Interviewer: The target is ribose-5-phosphate isomerase: MKVFIGADHRGFQLKELLKPWLTVQGYEVVDCGNDSYDKDDDFPDFTFSVADRVASEPASRGIVVCGSGGGVVIAANKVSGIRSTMGVHVGEVRHNREHNDINVLSIGADHTTELIAIKLIKTFLETKYENKERFVRRLKKIEEREK

The starting antibody Fv, numbered sequentially along each chain, is: VH: QVQLQESGAELVRPGASVKLSCKASGYTITQYDHNWVKQRPGQGLEWIGNIEPLNRIINYNQKFKDKATLTVDKSSNTAYIQLSSPTSEDSAVYYCTRAGLSNQYWGQGTTLTVSA VL: DIQLTQSPALMSASPGEKVTMTCSASSSVSLFYWYQQKPRSSPKPWIYLTSKLQSGVPARFSGSGSGTSYSLTISSMEAEDAATYYCQQLDVDPSTFGGGTKLELK

Designer: All structures and binding outcomes here are computational predictions, and none has been measured.

Interviewer: In the first round, do heavy D33→Y, L54→R and G100→M do anything to binding?

Designer: Yes, they are predicted to weaken it. Originally, heavy D33 hydrogen-bonds to target T113, heavy L54 rests on target H111, and heavy G100 grazes target E114 and L115. All three replacements are larger and may crowd the interface, but the variant has no reliable pose. The starting design remains the parent, our best so far.

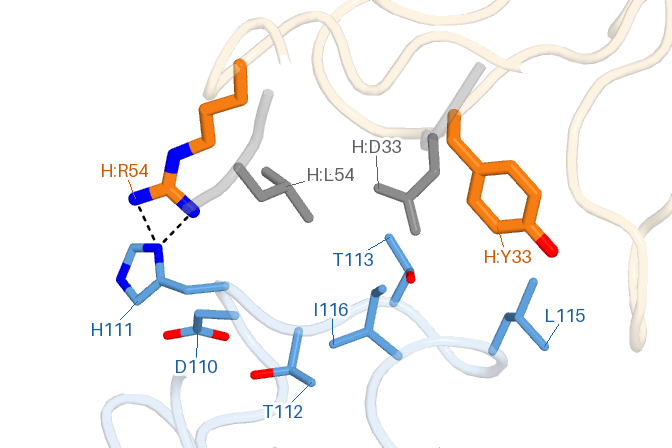
Heavy L54→R and D33→Y near target H111, T113 and L115, with old side chains gray, new ones orange and target residues blue. Here and below, any dashes link polar atoms that lie close in one sampled model; some don't hold up in repeat predictions, and the text doesn't count them.

Interviewer: True or false: heavy D33→N, L54→R and L101→R would boost affinity.

Designer: False; predicted affinity goes down, and the parent stays. Heavy L101, in CDR-H3, lies against target E114 and I118, its backbone hydrogen-bonding to E114. Arginine may suit that partly greasy spot poorly, but with three mutations and an uncertain pose, the cause is unclear.

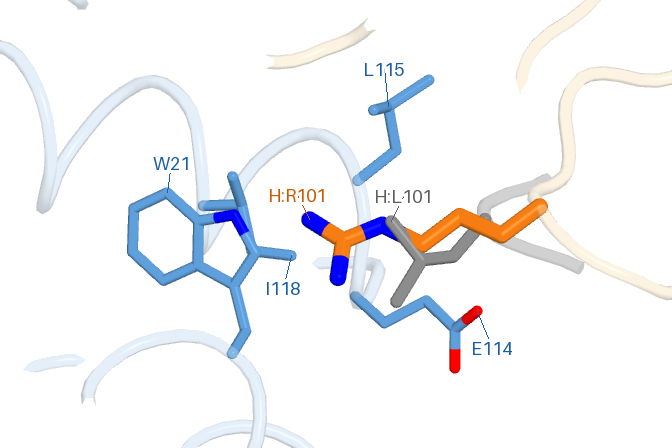
Heavy L101→R laid onto the parent's pose, near target E114, L115 and I118.

Interviewer: Would heavy I57→W with light V92→M make a stronger or weaker binder?

Designer: Stronger, by prediction, so this becomes the parent. In CDR-H2, tryptophan keeps isoleucine's contact with target H89, and heavy N59 gains a hydrogen bond to that histidine. Light 92 has no consistent contact before or after. The broad ring plausibly covers H89 better, though neither mutation appears alone.

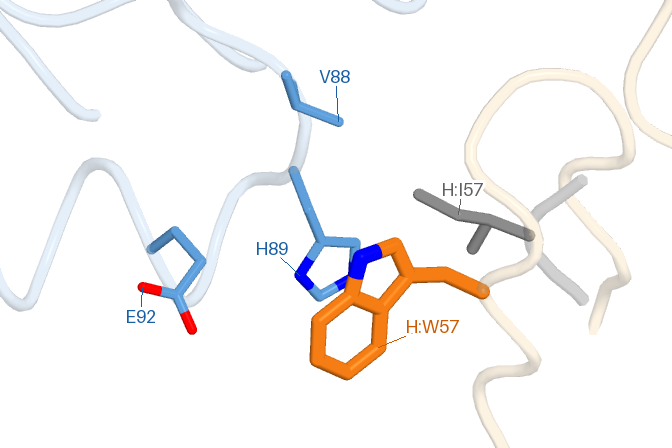
Heavy I57→W beside target V88 and H89.

Interviewer: Does light S30→L enhance binding?

Designer: No, it sharply reduces predicted binding and is dropped. The CDR-L1 serine only brushes target Q25 and K122. The leucine variant cannot be placed reliably, so contacts don't explain the loss.

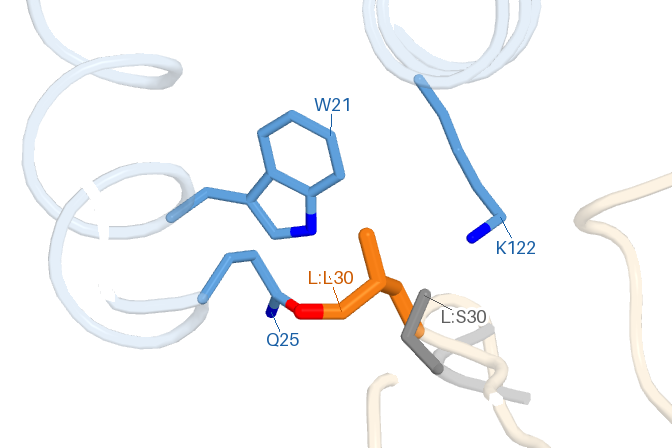
Light S30→L near target W21, Q25 and K122.

Interviewer: Are heavy E52→N, N55→D and A99→K an upgrade?

Designer: No, a large predicted downgrade, so the parent stands. Heavy E52 lies against target I116, heavy N55 hydrogen-bonds to the backbone of target V88, and heavy A99 skims target L115. Aspartate lacks asparagine's side-chain donor, and lysine could put charge beside a leucine. Without a dependable pose, these remain guesses.

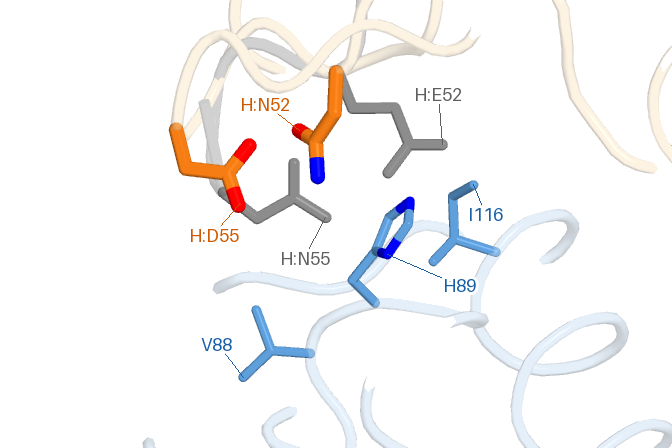
Heavy N55→D and E52→N laid onto the parent's pose, near target V88, H89 and I116.

Interviewer: Assess whether heavy Q31→R, heavy L101→I and light P94→S damage binding.

Designer: They don't; predicted binding improves greatly, giving a new parent. Heavy I101 keeps leucine's contacts with target E114 and I118, trades L115 for L17, and makes a backbone hydrogen bond to E114. Heavy R31 grazes target A109 and D110 as well as T113, while light 94 still has no stable contact.

The pose also shifts. Heavy D33 moves from target I116 onto T113 and L115, light S30 gains a backbone hydrogen bond to target W21, and heavy N55 and N59 lose their hydrogen bonds. The gain may reflect better overall seating, and no single mutation can claim it.

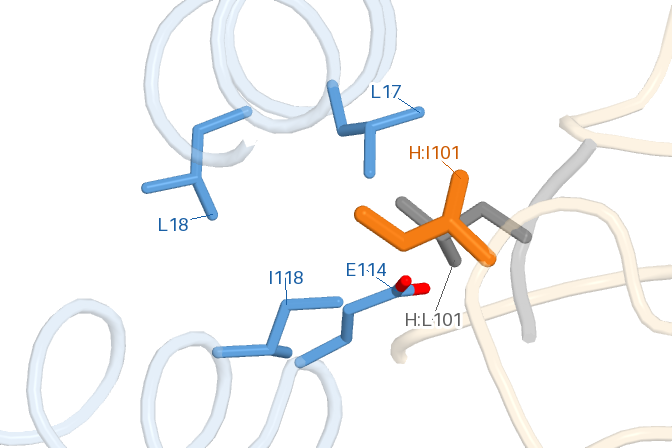
Heavy L101→I near target L17, E114 and I118, with the old binder laid onto the new pose.

Interviewer: Do light L31→G and L90→I do anything to binding?

Designer: Yes, they weaken it in the model, and neither is kept. Light L31 covers target W21 and I118, and light L90 covers target L115. Both replacements lose those contacts. The heavy chain gains a few, but they apparently cannot replace this hydrophobic cover.

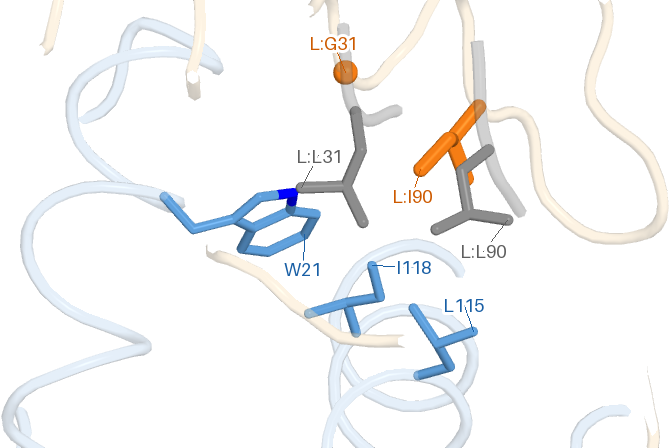
Light L31→G and L90→I near target W21, L115 and I118.

Interviewer: True or false: heavy Y32→D, A99→I and G100→N would boost affinity.

Designer: False; computed affinity falls, so the parent holds. Heavy N100 presses on target E114, which glycine only grazed, while heavy 32 and 99 remain marginal contacts. Heavy D33, however, loses its hydrogen bond and packing with target T113, which may be the greater cost.

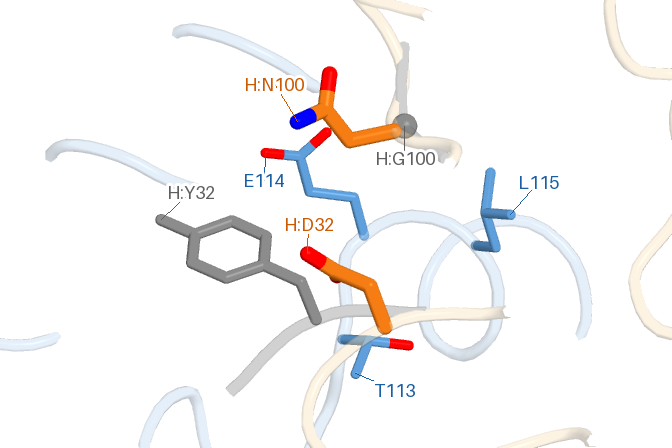
Heavy G100→N and Y32→D near target T113, E114 and L115.

Interviewer: Would heavy G100→K with light D91→E be stronger or weaker?

Designer: Weaker, the prediction says, and both are discarded. Heavy K100 forms a salt bridge with target E114, and light E91 pairs with target K119 and K122, where aspartate paired only with K119. Light K52 loses target P20. Exposed salt bridges often earn little because water competes for the charges, but the contacts don't clearly explain the decline.

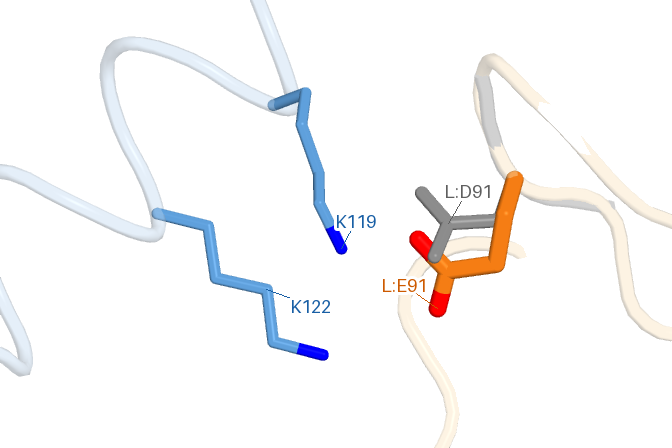
Light D91→E beside target K119 and K122.

Interviewer: Does light S30→Y enhance binding?

Designer: No, predicted binding is about the same, and the parent is unchanged. Tyrosine keeps serine's backbone hydrogen bonds to target W21 and Q25 and adds packing on I118 and K122. Meanwhile, light D91 loses its salt bridge to target K119 and light M92 leaves target L115, so gains and losses may cancel.

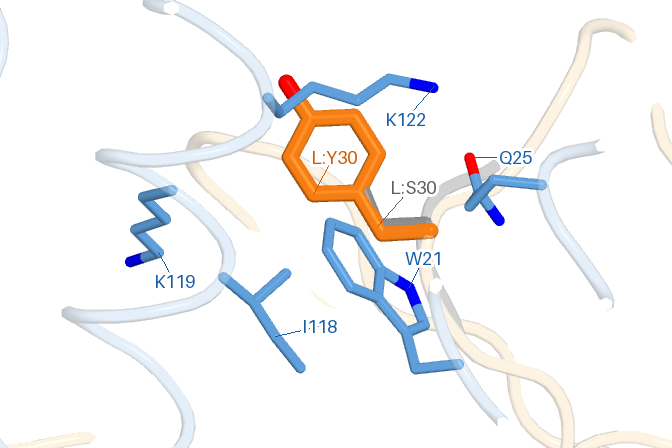
Light S30→Y among target W21, Q25, I118 and K122.

Interviewer: Are heavy R31→T, light L31→V and light M92→Y an upgrade?

Designer: No, a predicted downgrade, and we keep the parent. Heavy T31 no longer reaches target A109 or D110, and the shorter light V31 keeps target I118 but loses W21. Light Y92 gives up methionine's packing on target L115 and I116 for contacts around K119, K122 and T123. The pose shifts and heavy D33 loses target T113 and L115, losses that new polar bonds elsewhere apparently don't repay.

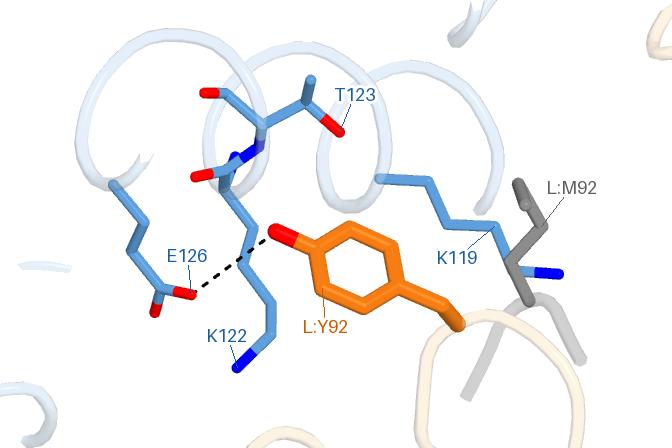
Light M92→Y near target K119, K122 and T123, with the old binder laid onto the new pose.

Interviewer: Assess whether light S30→L damages binding in the current parent.

Designer: It doesn't; modelled binding improves, and this becomes the parent. Leucine keeps the backbone bonds to target W21 and Q25 and adds packing on I118 and K122, whose long stem suits a hydrocarbon neighbor. Heavy R31 settles against target D110. Light M92 leaves target L115 and I116, gaining V90 and a backbone bond to K119, while light D91 loses its salt bridge.

The same mutation fared badly before the pose shifted in round six, so context evidently matters. Tyrosine touched the same residues without a gain, which suggests that exact fit matters too.

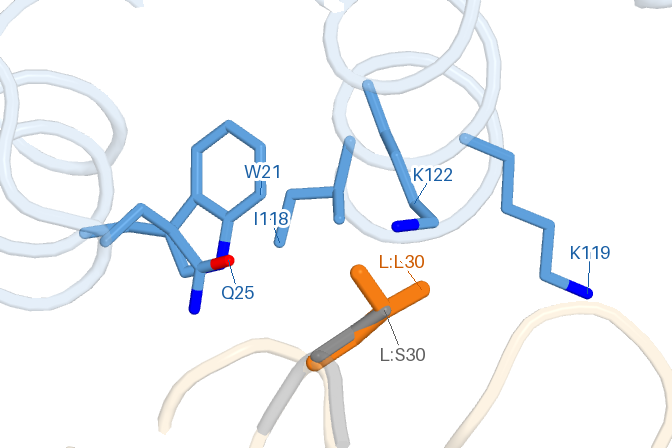
Light S30→L among target W21, Q25, I118 and K122.

Interviewer: Do heavy G100→W and light L30→I do anything to binding?

Designer: Yes, they are expected to weaken it greatly, so neither carries forward. Light I30 keeps the backbone bonds and target K122 contact but packs against W21 instead of I118. Heavy W100 puts a large ring against target E114, where glycine barely reached. Either lost packing or crowding could be responsible.

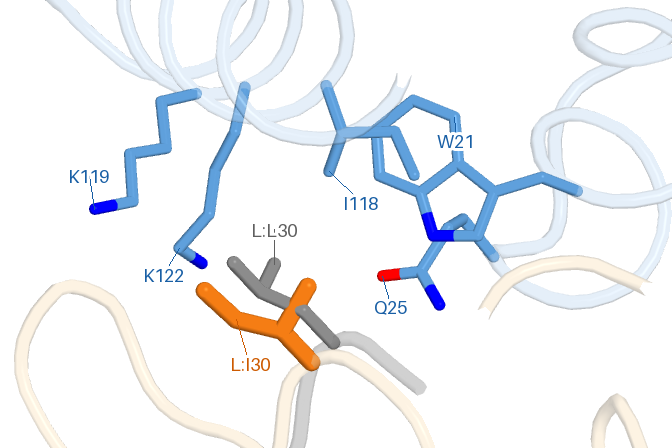
Light L30→I near target W21, I118 and K122.

Interviewer: True or false: heavy A99→E, light L30→E and light L49→I would boost affinity.

Designer: False; predicted affinity drops steeply, and the parent remains. Light E30 gains a salt bridge to target K122 but loses I118 and the backbone bond to W21. Heavy E99 presses a charge against target L115, probably a poor match. Light I49 adds target V24 to its P20 and W21 contacts, but heavy W57 loses target H89.

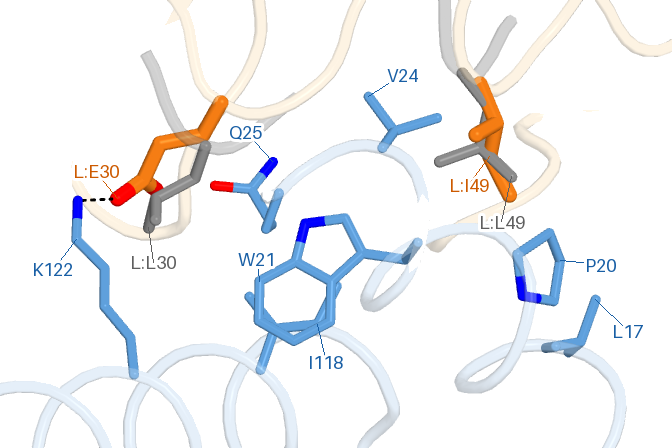
Light L30→E and L49→I near target P20, W21, V24 and K122.

Interviewer: Would heavy G100→R, light L31→Y and light L49→F be stronger or weaker?

Designer: Much weaker, as predicted, so they are set aside. The two light-chain leucines flank target W21, and heavy G100 skims target E114 and L115. Three bulkier residues may overfill this region, though no trustworthy pose confirms it.

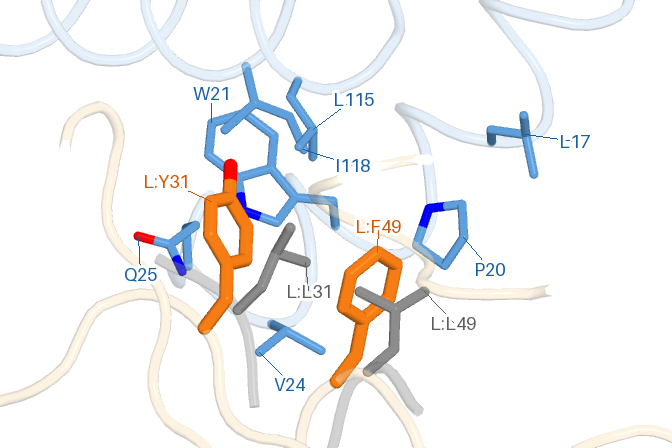
Light L31→Y and L49→F laid onto the parent's pose, near target P20, W21 and I118.

Interviewer: Which design is best overall?

Designer: The parent from round twelve, carrying heavy Q31→R, I57→W and L101→I with light S30→L, V92→M and P94→S. It is predicted to bind far better than the start, with a confidently modelled interface.

Its sequence is: VH: QVQLQESGAELVRPGASVKLSCKASGYTITRYDHNWVKQRPGQGLEWIGNIEPLNRWINYNQKFKDKATLTVDKSSNTAYIQLSSPTSEDSAVYYCTRAGISNQYWGQGTTLTVSA VL: DIQLTQSPALMSASPGEKVTMTCSASSSVLLFYWYQQKPRSSPKPWIYLTSKLQSGVPARFSGSGSGTSYSLTISSMEAEDAATYYCQQLDMDSSTFGGGTKLELK

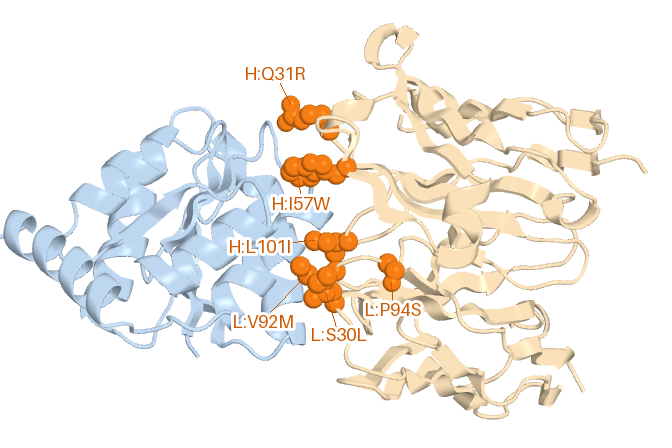
The final complex, with the target pale blue, the binder pale orange and side chains that differ from the start as orange spheres.

Interviewer: What does this target want from a binder?

Designer: The predictions favor aliphatic cover for its helices: heavy I101 on target L17 and I118, light L31 on W21 and I118, light L49 on P20 and W21, and light L90 on L115. Light L30 adds packing on target I118 and K122, but only helps in a suitable background.

Along the target's loops, they favor heavy W57 on H89, heavy L54 on H111, heavy D33 hydrogen-bonding to T113, and heavy R31 forming a salt bridge with D110. Backbone hydrogen bonds from heavy 101 to target E114 and from light 30 to target W21 and Q25 complete the fit.

They also favor leaving heavy A99 and G100 small and light L31 intact, although those positions only changed alongside others. Avoid placing charge against the hydrophobic patch or giving up packing for extra salt bridges.